The site on the bacterial large ribosomal subunit protein uL29 poses a problem of mixed chemistry. Its largely helical surface sets acidic side chains among leucines and methionines, with an arginine nearby, so a binder must cover nonpolar patches while accommodating charges of both signs.

Target sequence: MKNYELREMDIAELKLQLQELNRTMFNLRYQKITNRLENNLRIRDVRREIARVNTIITEKTKSVERKA

Starting antibody Fv: VH: QVQLVQSGAEVKKPGSSVKVSCKTSGGTLKSPFVNWVRQAPGQGPEWMGRVNMYSGRTNYAQKFQGRITITADKSTSTAYMELSSLTSEDTAIYYCARLGILIIDRAFPYWGQGTLVTVSS VL: QSVLTQPPSASGTPGQRVTISCSGSSSKIGRDDVNWYQHLPGTAPKLLMSSYNPQPSGVPARFSGSKSGTSASLAISGLRSEDEADYYCASFDKSLDATVFGGGTKLTVL

The two are predicted to dock like this:
């Protein structure tokens, strides 16, 4: 996954991304329980993306604190 | 909701350039990425490139490297795609499309209405 | 010119189930997600489904997708005359950093 696209977002946009990733994770888990999930790696991919977004939010929060 | 409104149809001569605009508005369930896709008669769609509306960073399809320029104007929320050295093979409908909020999905839920560009002598 | 291959046409009668295939290398189809678009002449393309949103709002439940090996399929059950359109698969190729579309399938409802 290309982190540069996420790093070009501001913190508010990244939080919206995170909210949508959490909704997606819920839907994927429901699809898996009902045997409708076509690609079992989707849950892993979303979990990794959530971690990536959180890391970038932390990086941006620290950058803002140093410049304040 | 998210809307993309494109400039009108154009007729161009071979060797000239065309610049198509795409004004974006509305909605919060979108990413900053505006993509350009064209479709020639009898052909499948071709992805041409994208621009990040905030950073101005671009990515171009290899086929169009050297002929395409995609820009962003944040003050007007408008993306532009310019294609130079036009030939009759560039006759197509040109679309702008916006990548949805979930970037890893790589889906285009929002499309402009299309701009027909005809290249003829 | 597309790395995703679709049959150029498909047909069915109202009420039937039709499938449209989309083929690529196993490394692309097996790891890359496939999205489907409906394109009615004179309108903008419409997203029918994506891997992370397989049932977008406003898309009838009779549209479904599946993937197996190097192939993805769009299925339309209970075929209606309004389903007559062009259908495109698409996938993001990480090595090209680009979205790749299939050549399209023209669906005719007899």
């Amino acid at each position: 996954m290309k982190n540069y696209e996420l790093r070009e977002m501001d913190i508010a946009e990244l939080k919206l991304q995170l909210q949508e990733l959490n909704r997606t994770m819920f839907n994927l888990r429901y699809q898996k329980i009902t045997n409708r999930l076509e690609n079992n790696l989707r849950i892993r991919d979303v979990r990794r993306e959530i971690a990536r977004v959180n890391t970038i939010i932390t990086e941006k929060t620290k950058s803002v604190e140093r410049k304040a | 909701q998210v809307q993309l409104v494109q400039s009108g149809a154009e007729v161009k001569k071979p060797g000239s350039s065309v610049k198509v605009s795409c004004k974006t508005s509305g909605g919060t369930l979108k990413s900053p990425f505006v993509n350009w896709v064209r479709q020639a008669p009898g052909q499948g769609p071709e992805w041409m490139g994208r621009v990040n509306m905030y950073s101005g960073r671009t990515n171009y399809a290899q086929k169009f490297q050297g002929r395409i320029t995609i820009t962003a104007d944040k003050s007007t929320s408008t993306a532009y795609m310019e294609l130079s050295s036009l030939t009759s093979e560039d006759t197509a409908i040109y679309y702008c499309a916006r990548l949805g909020i979930l970037i890893i999905d790589r889906a285009f839920p929002y499309w402009g209405q299309g701009t027909l560009v005809t290249v003829s002598s | 010119q597309s790395v995703l291959t679709q049959p150029p046409s498909a047909s069915g009668t109202p009420g039937q189930r039709v499938t449209i295939s989309c083929s690529g290398s196993s490394s692309k189809i097996g790891r890359d997600d496939v999205n489907w678009y409906q394109h009615l002449p004179g309108t903008a393309p419409k997203l029918l489904m994506s891997s992370y949103n397989p049932q977008p709002s406003g898309v009838p439940a009779r549209f479904s997708g599946s993937k197996s090996g190097t192939s993805a399929s769009l299925a339309i059950s209970g075929l209606r005359s309004e389903d007559e359109a062009d259908y495109y698969c698409a996938s993001f190729d990480k090595s090209l950093d680009a979205t790749v579309f299939g050549g399209g399938t023209k669906l005719t409802v007899l």

Every structure and binding effect here is computed, and none is measured. Numbering is sequential along each chain. Antibody residues are labelled heavy or light, and unlabelled residues belong to the target. Each candidate is built on, and compared with, the working design, the best so far.

## Heavy R57L

Predicted binding is unchanged with heavy R57L, and the starting design stays. In CDR-H2, the arginine lies against Tyr4 and Glu8 and forms a salt bridge with the latter. Leucine keeps only the packing on Glu8, but heavy Arg50 now pairs with that glutamate, which may compensate.

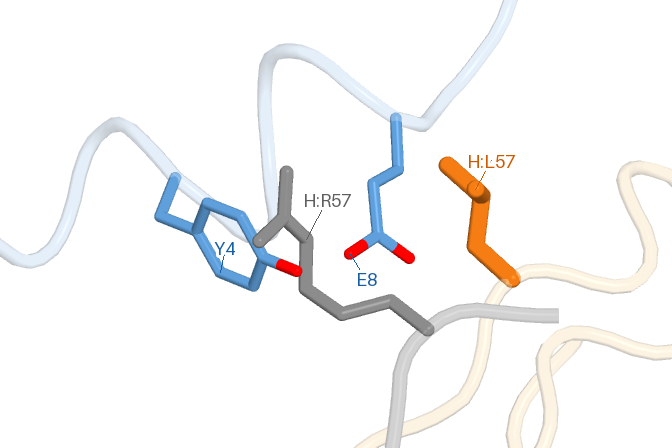
Heavy R57L beside Tyr4 and Glu8, with the old side chain gray, the new one orange and target residues blue. The close-ups each come from a single predicted structure, whose polar contacts are dashed; the text follows the consensus of the predictions, so the two can differ.

## Heavy I103R + light D97V

This candidate, heavy I103R + light D97V, ranks lower and is dropped. In CDR-H3, arginine gains salt bridges to Glu5 and Glu49 but gives up isoleucine's packing on Met9 and backbone hydrogen bond to Gln17. In CDR-L3, valine loses aspartate's hydrogen bond to Tyr4. The new charge pairs apparently cannot cover the combined losses.

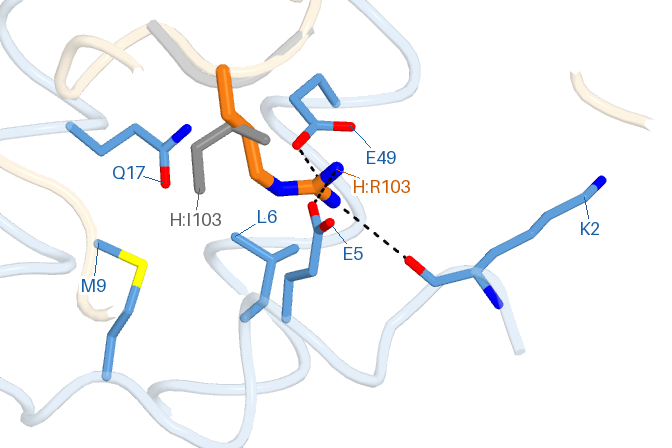
Heavy I103R with Glu5, Met9, Gln17 and Glu49.

## Heavy F33D + R106Y

Heavy F33D + R106Y is predicted to destabilize the complex and is set aside. In CDR-H1, aspartate puts negative charge beside Glu5, where phenylalanine packed. In CDR-H3, tyrosine forfeits arginine's salt bridge to the same glutamate, and heavy Arg50 loses its bridge too. Repulsion and lost attraction could both contribute.

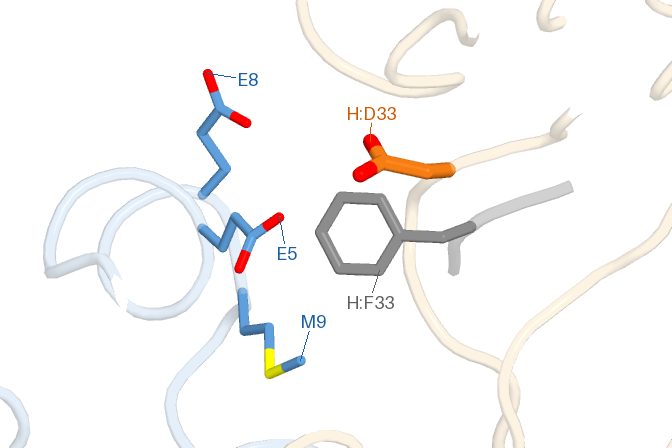
Heavy F33D near Glu5, Glu8 and Met9.

## Light D32Q + D97E

Light D32Q + D97E ranks about level and is not adopted. The CDR-L1 aspartate only grazes Arg42, and glutamine finds no lasting partner. The longer glutamate at light 97 keeps the Tyr4 hydrogen bond and adds a salt bridge to Lys2, without a net predicted benefit.

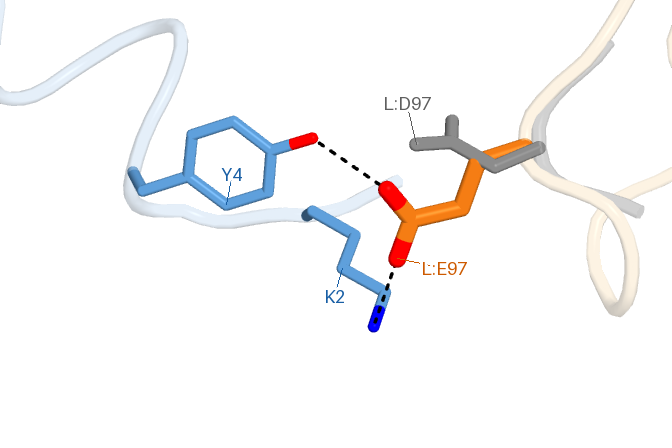
Light D97E with Lys2 and Tyr4.

## Heavy Y54R

Heavy Y54R is predicted to strengthen binding and enters the working design. The CDR-H2 tyrosine rests against Glu13, whereas arginine forms a salt bridge with it and packs on Asp10. A flexible cation plausibly suits this acidic patch better than an aromatic ring, though heavy Ile103 also gains contact with Leu6.

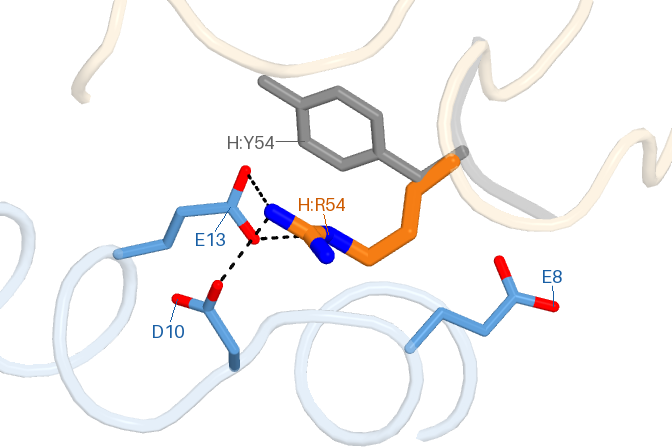
Heavy Y54R among Glu8, Asp10 and Glu13.

## Heavy I101P

With heavy I101P, predicted binding is reduced, so isoleucine stays. Proline preserves this CDR-H3 position's backbone hydrogen bond to Gln17 and packing on Glu20, but no longer reaches Leu16. Heavy Ile103 and heavy Ile104 also lose packing, suggesting that the rigid ring shifts the loop.

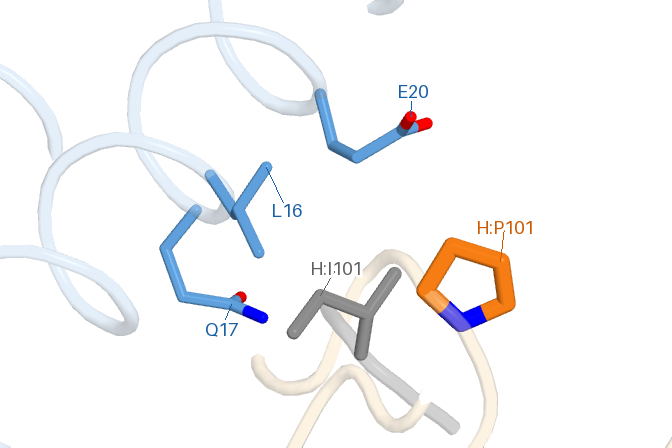
Heavy I101P against Leu16, Gln17 and Glu20.

## Heavy F108L

Heavy F108L leaves the ranking essentially unchanged and is not kept. Neither side chain at this CDR-H3 position makes steady contact with the target, which may explain why a smaller hydrophobic residue is tolerated.

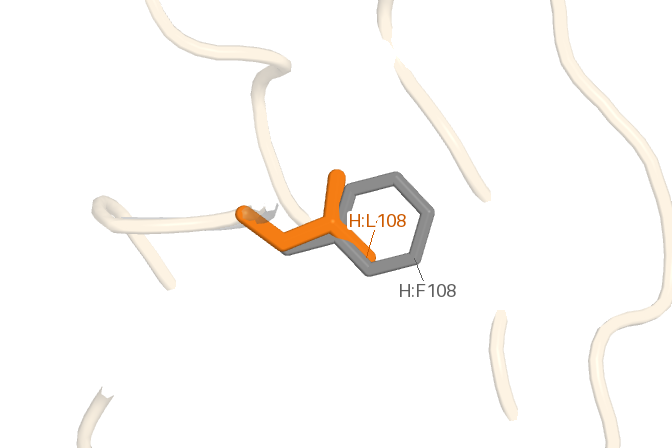
Heavy F108L, with no target residue close enough to draw.

## Heavy F33L + I101P

The pair heavy F33L + I101P ranks lower and is discarded. Leucine merely brushes Glu5, where phenylalanine packed, and proline again misses Leu16 while its loop neighbours lose packing. Proline alone already ranks lower, so this says little about the leucine.

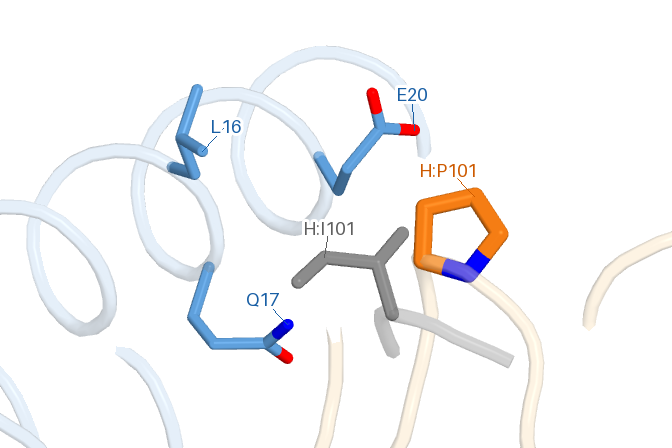
Heavy I101P with Leu16, Gln17 and Glu20.

## Heavy R106Y + P109G

Heavy R106Y + P109G is predicted to weaken binding, and the working design stands. Tyrosine trades the Glu5 salt bridge for packing on Met1. Heavy 109, also in CDR-H3, makes no steady contact as proline or glycine. The lost charge is a likely cause, although glycine may also loosen the loop.

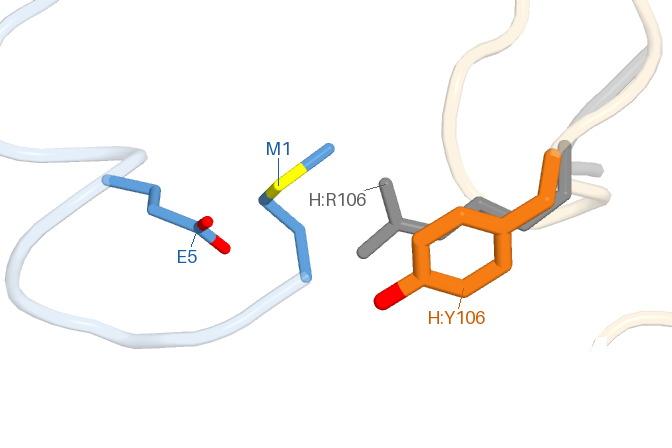
Heavy R106Y near Met1 and Glu5.

## Heavy R50K

Predicted binding holds steady with heavy R50K, and arginine is retained. Lysine reproduces both the hydrogen bond to Tyr4 and the salt bridge to Glu5, so either cation seems to serve at this CDR-H2 position.

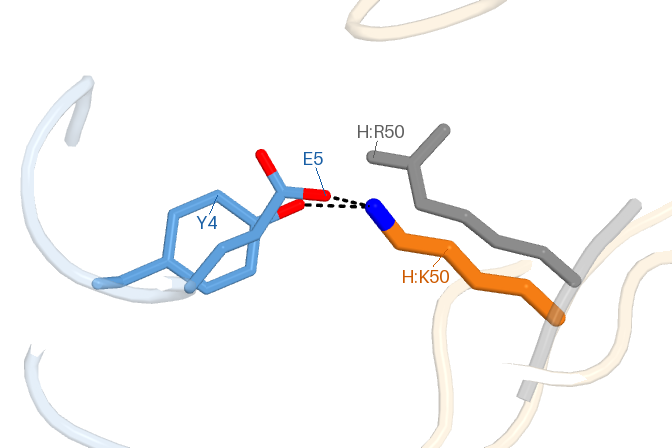
Heavy R50K with Tyr4 and Glu5.

## Heavy F33L + I104L

Heavy F33L + I104L is predicted to stabilize the complex, and both mutations are carried forward. At heavy 104 in CDR-H3, leucine keeps isoleucine's contact with Glu49 and exchanges Met1 for Val46. Heavy Leu33 draws back from Glu5, against which heavy Ile103 now packs. The loop may sit better as a result, but neither mutation can be credited alone.

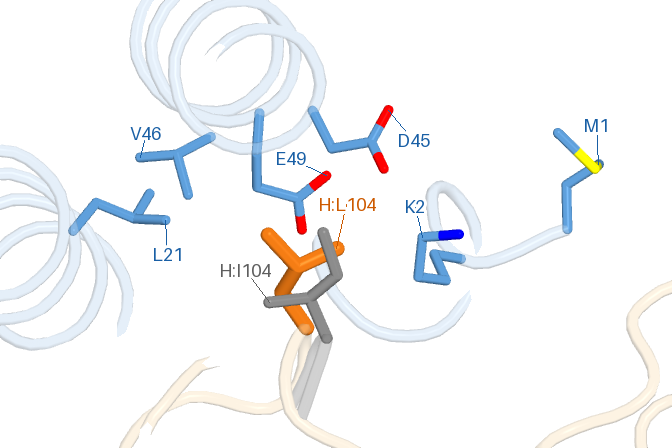
Heavy I104L with Met1, Val46 and Glu49.

## Heavy R106F + light G30R

Combining heavy R106F + light G30R reduces predicted binding, so neither is kept. Phenylalanine packs on Lys2 but cannot replace the salt bridge to Glu5. In CDR-L1, glycine skims Asn39, and arginine finds no stable partner. Suspicion again falls on heavy 106, without isolating it.

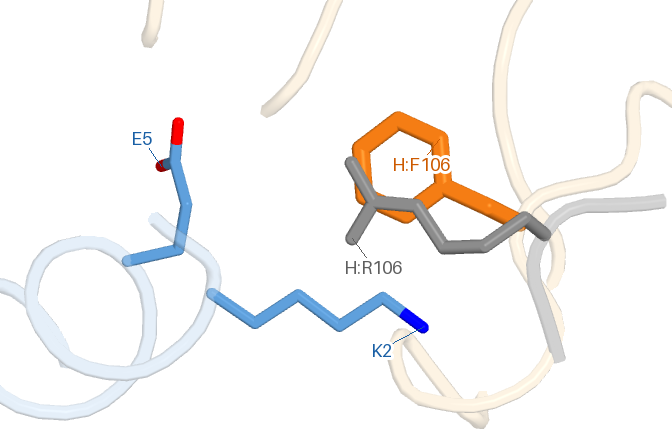
Heavy R106F beside Lys2 and Glu5.

## Light K94R

Light K94R ranks about the same and is left out. The CDR-L3 lysine hardly reaches Lys2, and arginine places its positive charge near that residue, with no evident penalty at this loosely engaged position.

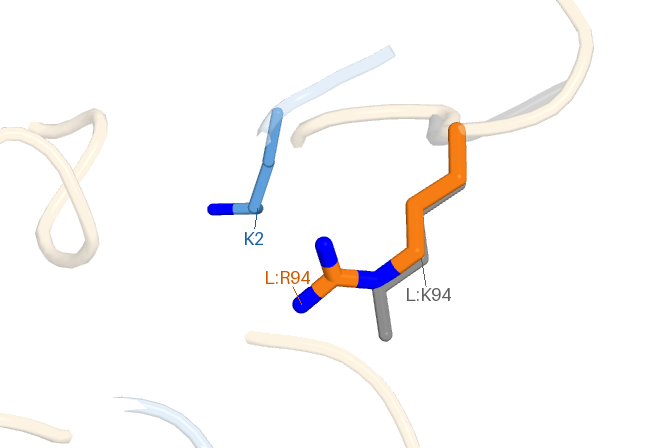
Light K94R near Lys2.

## Heavy R54G

For heavy R54G, predicted binding is unchanged, and arginine stays. Glycine loses the Glu13 salt bridge, the packing on Met9 and a hydrogen bond to the Glu8 backbone. New packing by heavy Ile101 on Leu16 and light Asp33 on Arg42 may compensate. The salt bridge is dispensable here, so the earlier gain may owe something to removing tyrosine.

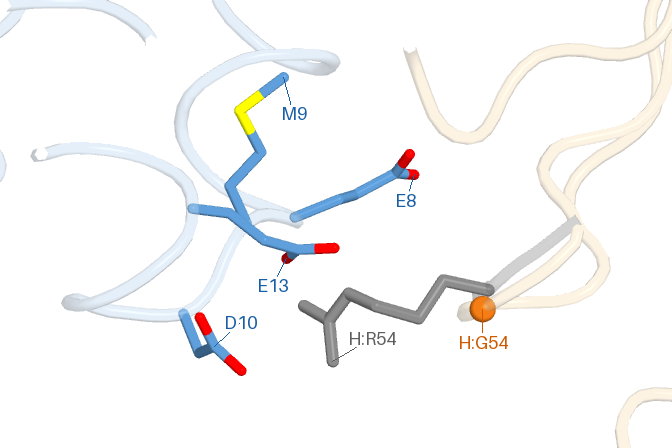
Heavy R54G with Glu8, Met9, Asp10 and Glu13.

## Heavy R106T

Heavy R106T is predicted to weaken binding and is dropped. Short, neutral threonine loses the Glu5 salt bridge and makes only glancing contact with Met1. This mutation isolates the position and, in line with the aromatic replacements, points to a need for a long cation reaching Glu5.

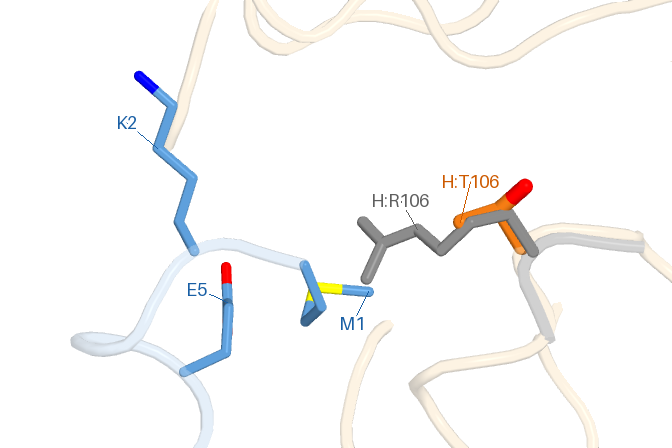
Heavy R106T near Met1, Lys2 and Glu5.

## Heavy P109Y

Heavy P109Y ranks higher and joins the working design. Neither proline nor tyrosine touches the target steadily, and the only new contact is framework residue light Lys67 packing on Asn39. The contacts do not explain the gain, though an indirect effect on loop shape is possible.

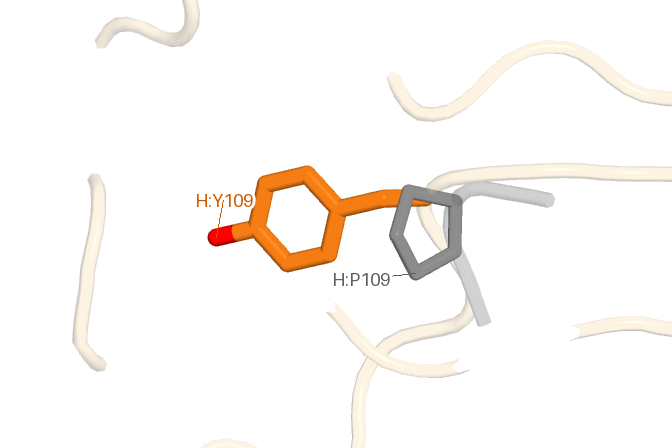
Heavy P109Y, with no target residue within drawing range.

## Heavy I103T

Heavy I103T is predicted to destabilize the complex, so isoleucine remains. Threonine keeps the backbone hydrogen bond to Gln17, adds a side-chain one and touches Met1, but loses packing on Glu5 and Met9. Heavy Leu102 also leaves Thr24. As with arginine here, added polar contacts seem a poor trade for nonpolar fit.

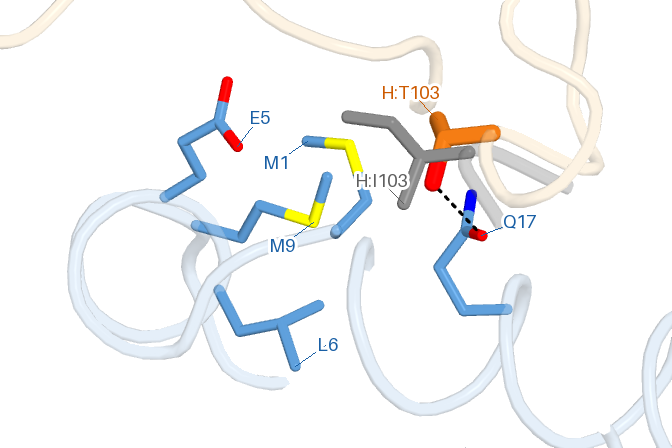
Heavy I103T with Met1, Glu5, Met9 and Gln17.

## What the target wants

The best design carries heavy F33L + Y54R + I104L + P109Y. It ranks far higher than the start, and its interface is predicted with confidence.

Final sequences: VH: QVQLVQSGAEVKKPGSSVKVSCKTSGGTLKSPLVNWVRQAPGQGPEWMGRVNMRSGRTNYAQKFQGRITITADKSTSTAYMELSSLTSEDTAIYYCARLGILILDRAFYYWGQGTLVTVSS VL: QSVLTQPPSASGTPGQRVTISCSGSSSKIGRDDVNWYQHLPGTAPKLLMSSYNPQPSGVPARFSGSKSGTSASLAISGLRSEDEADYYCASFDKSLDATVFGGGTKLTVL

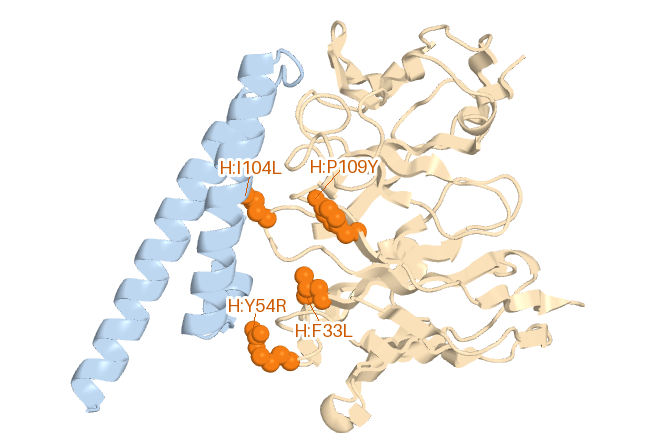
The final complex, with the target pale blue, the binder pale orange and side chains that differ from the start as orange spheres.

The predictions favor an aliphatic CDR-H3 with a cation beside it. Heavy Ile101 covers Leu16 and Glu20, heavy Leu102 covers Leu21 and Thr24, heavy Ile103 lies on Glu5 and Met9, and heavy Leu104 reaches Val46 and Glu49. Both isoleucines hold Gln17 through their backbones. Heavy Arg106 pairs with Glu5, and every candidate that removes it ranks lower.

Other charges look more flexible. Heavy Arg54 and heavy Arg57 pair with Glu13 and Glu8, yet each can be lost with little predicted effect, and heavy 50 accepts lysine. Light Tyr52 packs and hydrogen-bonds around Arg42 and Asp45, though no candidate tests it. Tyrosine is favored over proline at heavy 109 for unclear reasons.

The predictions argue against proline at heavy 101, polar or charged residues at heavy 103, neutral residues at heavy 106 and, less certainly, an acid facing Glu5.